How can a binder grip a small patch of protein on which oily side chains alternate with serines and negatively charged aspartates? It has to cover nonpolar surface without stranding polar groups that would otherwise be satisfied by water. Here the patch belongs to an acyl carrier protein from Actinophytocola sp., and the binder is a nanobody of 124 residues. Every structure and binding effect described is computed, not measured.

Target sequence: MSDWDDRFPALLSESLPELPEGAVLESDTDLAAAGLDSVQLISLVMALEAEYGVTFADEYFSSKTFATPGTVWQAVLELRSEKKEVPQSR

Starting nanobody: QVQLVESGGSLVQPGGSLRLSCAASGRTSSIKVVGWFRQAPGKEREFVAAILWNLGFPNYADSAKGRFTLSRDNTKNTVYLQMNSLKPDDTAVYYCAAHRSFSVPTEPENYDYWGQGTQVTVSS

Predicted structure:
Amino acid sequence: MSDWDDRFPALLSESLPELPEGAVLESDTDLAAAGLDSVQLISLVMALEAEYGVTFADEYFSSKTFATPGTVWQAVLELRSEKKEVPQSR
Amino acid sequence: QVQLVESGGSLVQPGGSLRLSCAASGRTSSIKVVGWFRQAPGKEREFVAAILWNLGFPNYADSAKGRFTLSRDNTKNTVYLQMNSLKPDDTAVYYCAAHRSFSVPTEPENYDYWGQGTQVTVSS
């Protein structure tokens, strides 16, 4: 069960232009297999930063973060909670 | 600085396959994108494919889609361009290039580092 708002799947769908009309993005959908490429991923990151007021730190730029809608959403949630304090990098 | 060294260029027959490698050394932590360009005799250097250095997720020029696969070995500072179904029009010097910004430009002047190139020849 996903706990994301309606905006999140809309942003993902905009980043997946080859996604069939009416397709449902599930928490475990493989985003690379659904057509996410480097240009779309960069656009998605920018859209997520703008929508949720976060900045993706370098440690979130890994293949795990953008593997599925669930892992992307988890990263957004973690970044939103960290926004109240300056993250410590070690 | 970053150094890029290409290898794997060869003479092949049409329909053949080659795998090109690009080994990066130096301050590779600054790299965000690695890509391949090619330059045929008398032509401008043109974009072939690029991949996000730490993320994966390749992007391909139309001429490469379905035939070429770009990947990175996470345990090495090396990217690979697997080229299948090669045609005479693929004959070119292939260049590895790296970019420090989080973007995938297709114009050569936007890439910060370049290799020396490796020759690919597809003869009929």

Numbering is sequential along each chain, not by an antibody scheme. Initially the nanobody meets the site with L52, L55 and F57 in its CDR2 loop and F102 in CDR3, while K32 in CDR1 forms a salt bridge with target D58. Each mutant is made from, and compared with, the reference: the best design so far, at first the starting nanobody. All edits are in the binder.

Problem. L52 rests against target S38, L41 and I42, while N59 grazes target D37, S38 and V39, and V104 grazes target S38, V39 and I42. What follows from L52→V, N59→T and V104→I?

Solution. The mutant ranks lower and has no reliable modelled position. Valine may be too short to replace leucine, but the three edits cannot be separated.

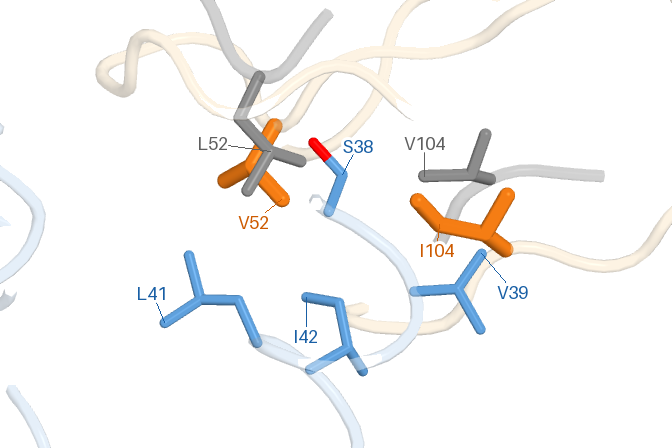
L52→V and V104→I beside target S38, V39, L41 and I42, with old side chains gray, new ones orange and target residues blue. These views use one predicted model apiece and draw its polar contacts as dashes; a bond that most other predictions lack is treated as absent in the text.

Problem. L55 lies against target F61, S62 and F66, and S103 brushes target I42, which binder L52 also meets. How do L52→I, L55→Y and S103→N fare together?

Solution. Predicted binding is weaker, and the new contacts are uncertain. Crowding by the larger tyrosine is one possible cause.

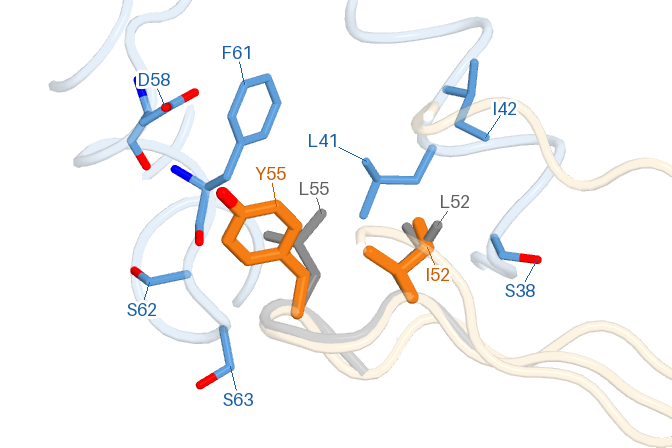
L55→Y and L52→I overlaid on the earlier design's pose, near target S38, L41, I42, F61 and S62.

Problem. What if L52→Y puts a ring against target S38, L41 and I42, while S103→P replaces the serine at the edge of target I42?

Solution. This mutant is predicted to bind worse and cannot be placed with confidence. The ring may not fit, or proline may distort CDR3.

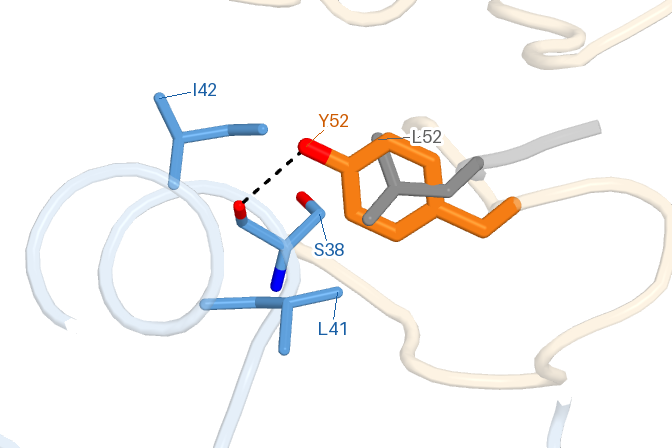
L52→Y with target S38, L41 and I42.

Problem. F57 nestles among target A32, L36, D37, L41 and F66, and its backbone hydrogen-bonds to that of target S38. What is the effect of F57→V combined with L52→Y?

Solution. The predicted effect is negative, with no dependable structure to inspect. Valine probably leaves much of the phenyl ring's space empty, although L52→Y could also be responsible.

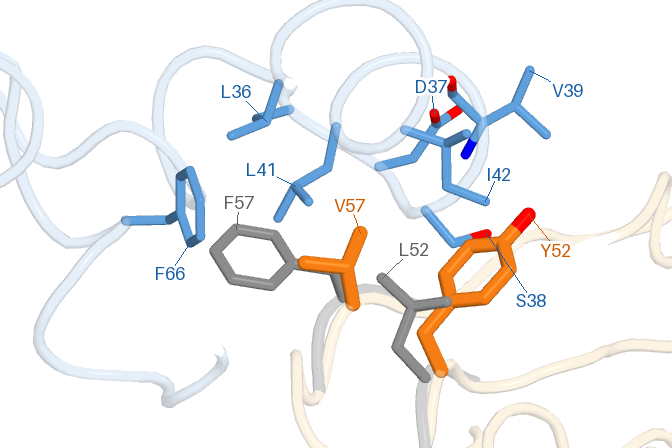
F57→V and L52→Y overlaid on the earlier design's pose, near target L36, D37, S38, L41, I42 and F66.

Problem. F57→H, made alone, offers a smaller, polar ring to the same pocket around target L36, L41 and F66. How does it rank?

Solution. It ranks lower, and its placement is unclear. With the starting residues around it, position 57 may depend on phenylalanine's nonpolar surface.

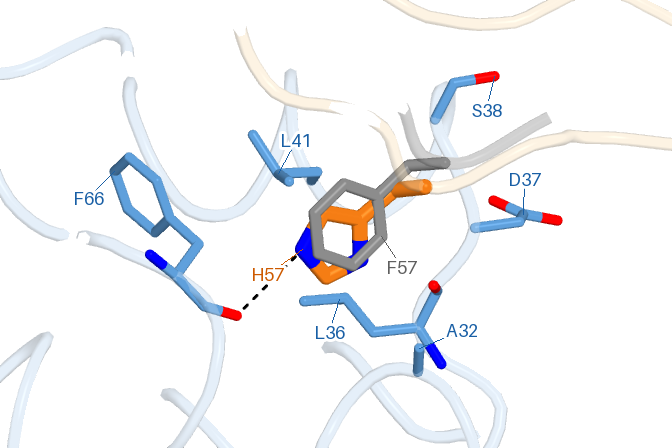
F57→H among target A32, L36, D37, S38, L41 and F66.

Problem. L52 and F57 both touch target L41, and S103 skims target I42. What comes of adding polarity with L52→Q, F57→Y and S103→D?

Solution. The combination is expected to reduce affinity. No clear binding geometry emerges, so the reasons are guesses: glutamine may be costly to bury, and aspartate may be repelled by this acidic target.

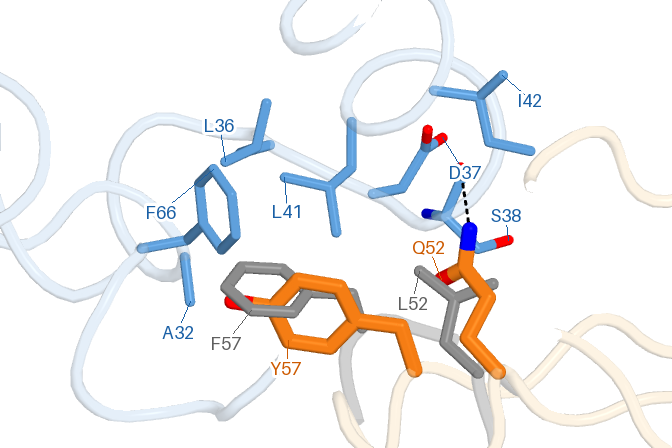
F57→Y and L52→Q with target A32, L36, D37, S38, L41, I42 and F66.

Problem. Suppose F57→Y adds a hydroxyl to the ring touching target A32 and L36, and S103→F enlarges the residue skirting target I42. What happens?

Solution. Predicted binding is weaker, so the starting nanobody remains the reference. The contacts are unresolved; either the hydroxyl or the new ring may lack room.

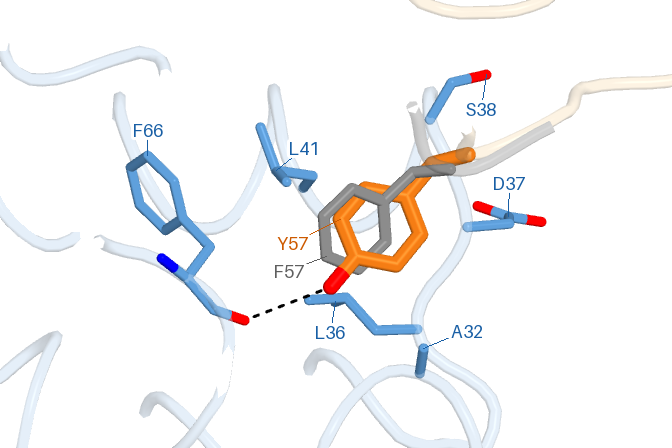
F57→Y among target A32, L36, D37, S38, L41 and F66.

Problem. L55 covers target F61, S62 and F66, and F102 covers target I42, V45 and F61. What do L55→V and F102→H do?

Solution. The mutant ranks higher and becomes the reference, carrying both edits forward. V55 keeps target F61 and S62 but loses F66. H102 leaves target I42 and V45 and lies against D58 and F61. A polar ring plausibly suits this boundary between a carboxylate and an aromatic group, though neither edit can be credited alone.

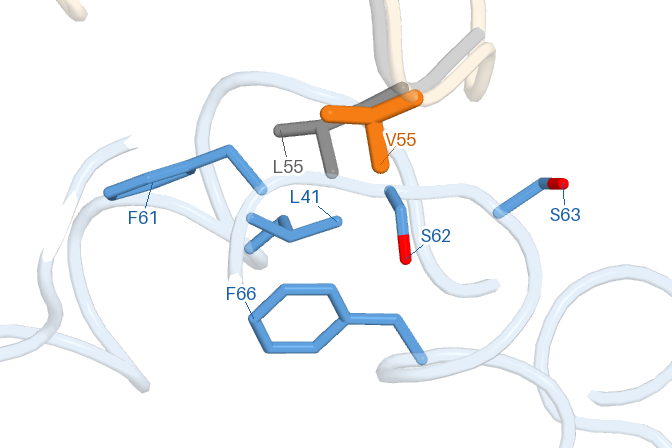
L55→V with target L41, F61, S62, S63 and F66.

Problem. V55 now touches target F61 and S62, while F57 still fills the pocket by target L36, L41 and F66. How do the small, hydroxyl-bearing residues of V55→T and F57→S perform?

Solution. The predicted effect is strongly negative, and the mutant has no trustworthy placement. Losing the ring at 57 seems the likelier cause, but threonine also removes nonpolar surface.

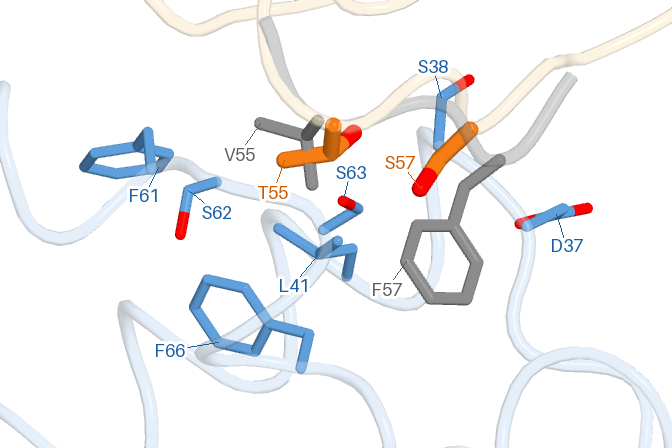
F57→S and V55→T with target D37, S38, L41, F61, S62 and F66.

Problem. With V55 and H102 in the binder, F57 still contacts target A32, L36, D37, L41 and F66. What does F57→H do here?

Solution. It is expected to enhance affinity, and H57 joins the reference. The histidine keeps the backbone bond to target S38, reaches L31, and hydrogen-bonds to the backbones of L36 and F66. Binder V55 now touches target F66, and binder N59 settles against target D37. Histidine apparently fills the pocket while satisfying its polar groups. The same edit ranks lower in the starting nanobody, so its value depends on position 55, position 102 or both.

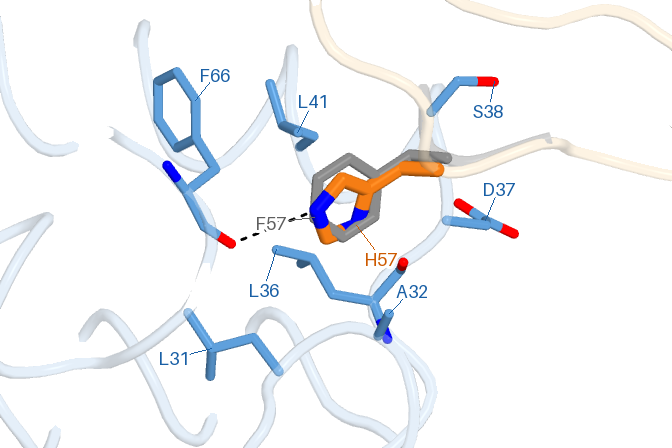
F57→H among target L31, A32, L36, D37, S38, L41 and F66.

Problem. N59 leans on target D37 and V39, and V104 on target S38 and V39. What is predicted for N59→D with V104→L?

Solution. Predicted binding is much weaker, with no reliable arrangement of the chains. Repulsion between the new aspartate and target D37 is a reasonable suspect, perhaps compounded by the longer leucine.

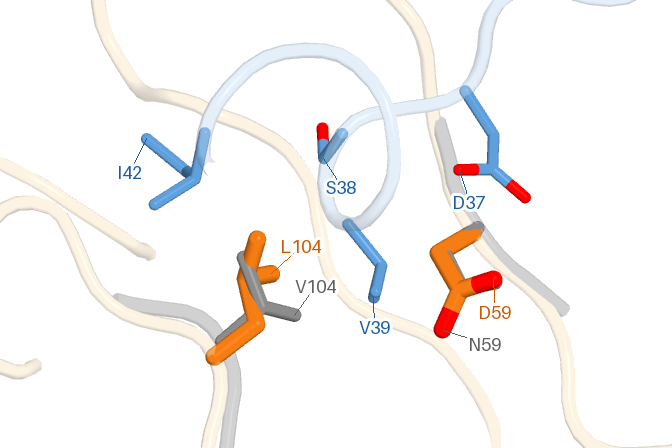
N59→D and V104→L with target D37, S38, V39 and I42.

Problem. What does V104→L do by itself, replacing the valine against target S38 and V39?

Solution. The mutant ranks lower. Leucine loses target S38 and only grazes V39 and I42, although binder N59 gains a hydrogen bond to target D37 and binder P105 meets target V39. Compact valine seems to fit better. The drop is smaller than with N59→D included, suggesting that the aspartate carries its own cost.

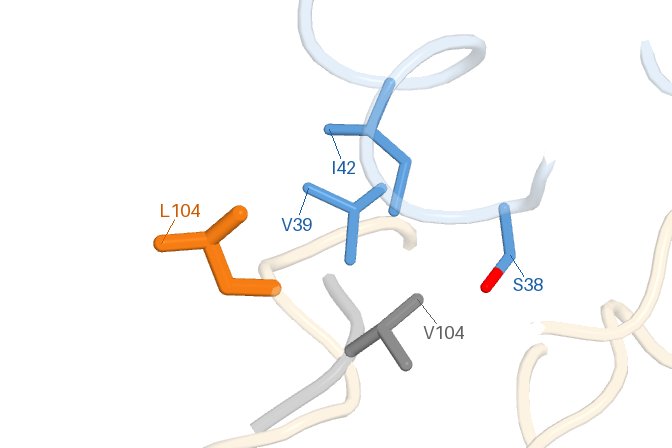
V104→L with target S38, V39 and I42.

Problem. V55 contacts target F61, S62 and F66, and H57 hydrogen-bonds to the target backbone at L36 and F66. Where do V55→A and H57→F leave the design?

Solution. It ranks about the same, and the reference stands. A55 touches only target S62, F57 resumes its earlier contacts, and binder N54 loses a backbone hydrogen bond with target S63. The contacts do not explain why these losses cost so little.

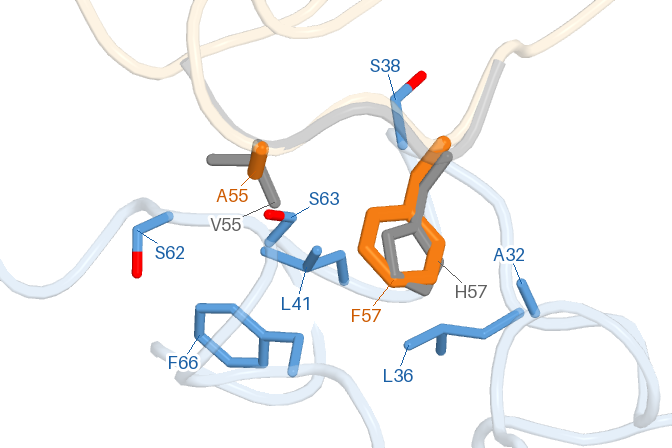
H57→F and V55→A with target A32, L36, S38, L41, S62, S63 and F66.

Problem. L52 sits on target S38, L41 and I42, N59 sits on target D37 and V39, and binder S101 has no lasting contact. What results from L52→I, N59→K and S101→K?

Solution. The mutant is predicted to bind better, and all three edits enter the reference. K59 adds a salt bridge with target D37. I52 keeps leucine's contacts, and binder I52, G56 and H57 gain hydrogen bonds from their backbones to target S38. K101 makes no steady contact. Charge complementarity and a better-seated CDR2 may both contribute, but their shares are unknown.

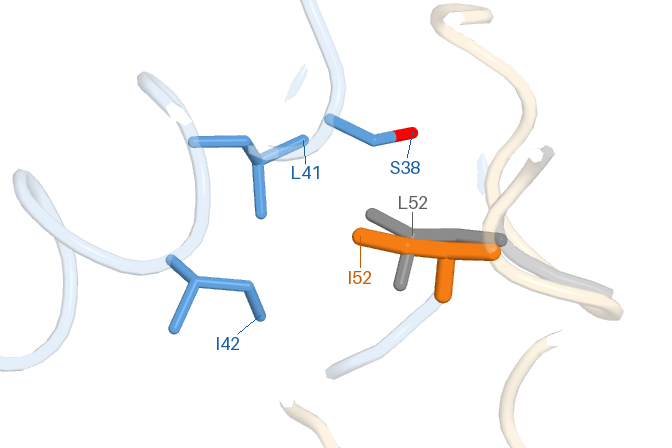
L52→I with target S38, L41 and I42.

Problem. I52 touches target S38, L41 and I42, and V104 touches target S38 and V39. What happens when I52→T and V104→Q make both polar?

Solution. The mutant ranks far lower, and its position on the target is uncertain. The target's nonpolar V39, L41 and I42 probably favor hydrocarbon partners.

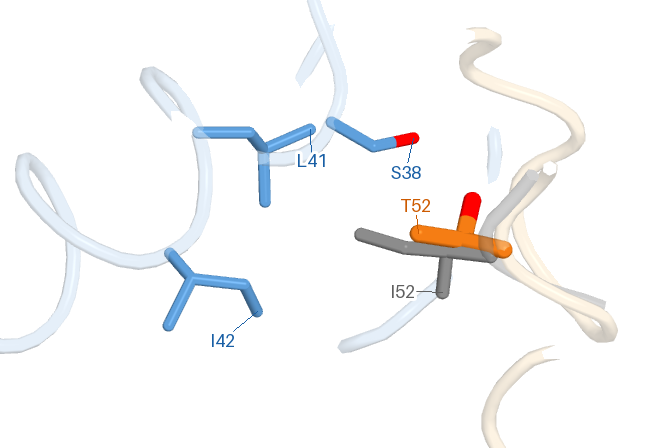
I52→T overlaid on the earlier design's pose, with target S38, L41 and I42.

Problem. P58 lightly touches target D37 and S38, K59 pairs with target D37, and V104 meets target S38 and V39. How do P58→N, K59→R and V104→Q fare?

Solution. They are expected to reduce affinity sharply. N58 remains peripheral, R59 keeps the salt bridge, and Q104 hydrogen-bonds to target S43 and the backbone of V39. However, binder I52 and G56 lose their bonds to target S38, and binder H57 loses target L31. Removing proline may loosen CDR2, or glutamine may shift the binder; new hydrogen bonds need not repay such changes.

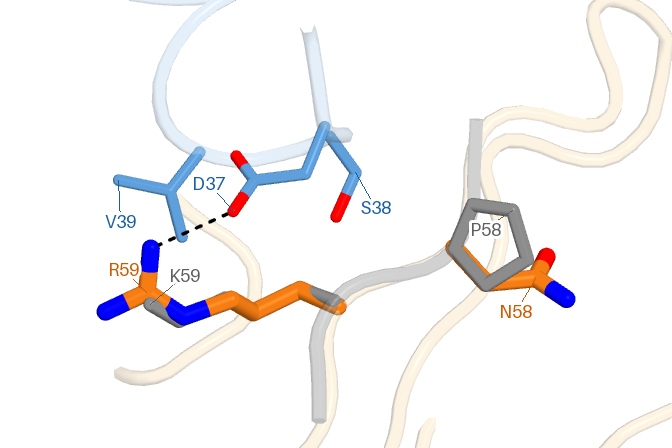
K59→R and P58→N with target D37, S38 and V39.

Problem. H102 lies against target D58 and F61. What is the effect of H102→I alone?

Solution. The mutant is predicted to bind far worse. Isoleucine keeps target F61 but trades D58 for I42. Binder I52 loses target L41 and its hydrogen bond to S38, and binder V55 loses target F66. Histidine beside the aspartate may therefore help hold the nanobody at an angle that seats CDR2.

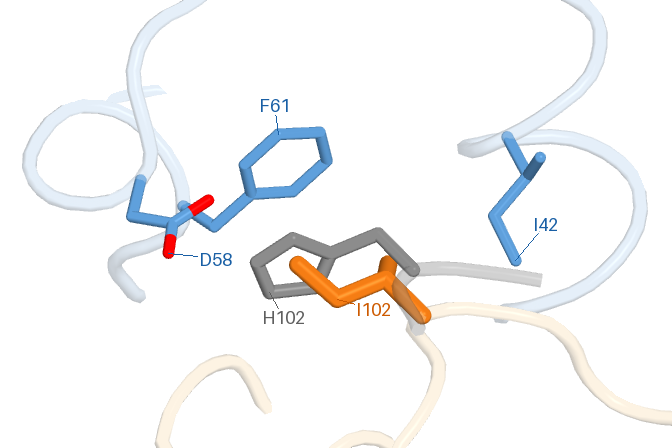
H102→I with target I42, D58 and F61.

Problem. V55 rests on target F61, S62 and F66. What does the larger side chain of V55→Y bring?

Solution. The predicted effect is negative. Tyrosine leaves target F61, spreads across L36, D37, S38, L41, S62, S63 and F66, and hydrogen-bonds to the L36 backbone. Binder H57 loses its own bond to that backbone and its contact with target L31, and binder G56 loses its bond to target S38. Although binder H102 gains a hydrogen bond to target D58, tyrosine seems to compete with H57 for the pocket.

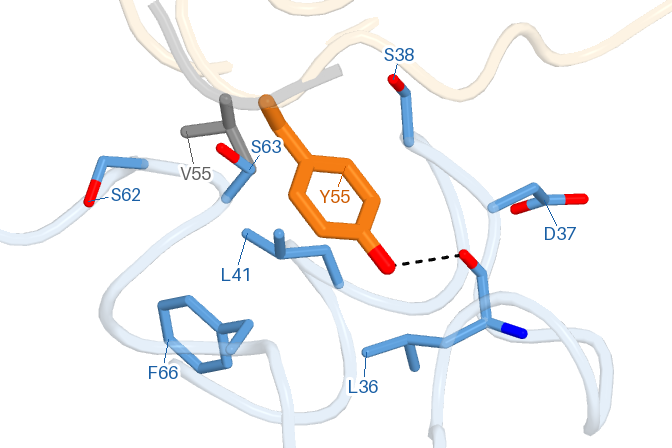
V55→Y with target L36, D37, S38, L41, S62, S63 and F66.

The best design overall carries L52→I, L55→V, F57→H, N59→K, S101→K and F102→H. It ranks far higher than the start, and its interface is predicted with moderate confidence.

Final sequence: QVQLVESGGSLVQPGGSLRLSCAASGRTSSIKVVGWFRQAPGKEREFVAAIIWNVGHPKYADSAKGRFTLSRDNTKNTVYLQMNSLKPDDTAVYYCAAHRKHSVPTEPENYDYWGQGTQVTVSS

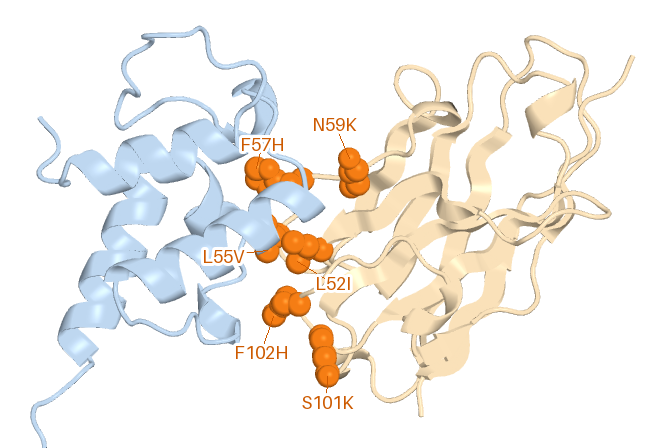
The whole final complex, with the target pale blue, the binder pale orange and side chains that differ from the start as orange spheres.

The predictions favor an interface carried mainly by CDR2, whose backbone hydrogen-bonds to target S38 and S63. They favor isoleucine or leucine at binder position 52, against target L41 and I42, and a compact nonpolar residue at 55, beside target F61 and F66. Position 57 suits a ring, with histidine preferred once V55 and H102 are present. Around this core, the favored binder sets K32 and H102 against target D58, K59 against target D37, and V104 against target S38 and V39.

Single edits argue against tyrosine at 55, isoleucine at 102 and leucine at 104. Combined edits argue, less directly, against polar or aromatic residues at 52, small residues or tyrosine at 57, an acid at 59 and glutamine at 104. Added contacts are not enough: the predictions favor side chains that match their neighbors while leaving CDR2 seated around target S38.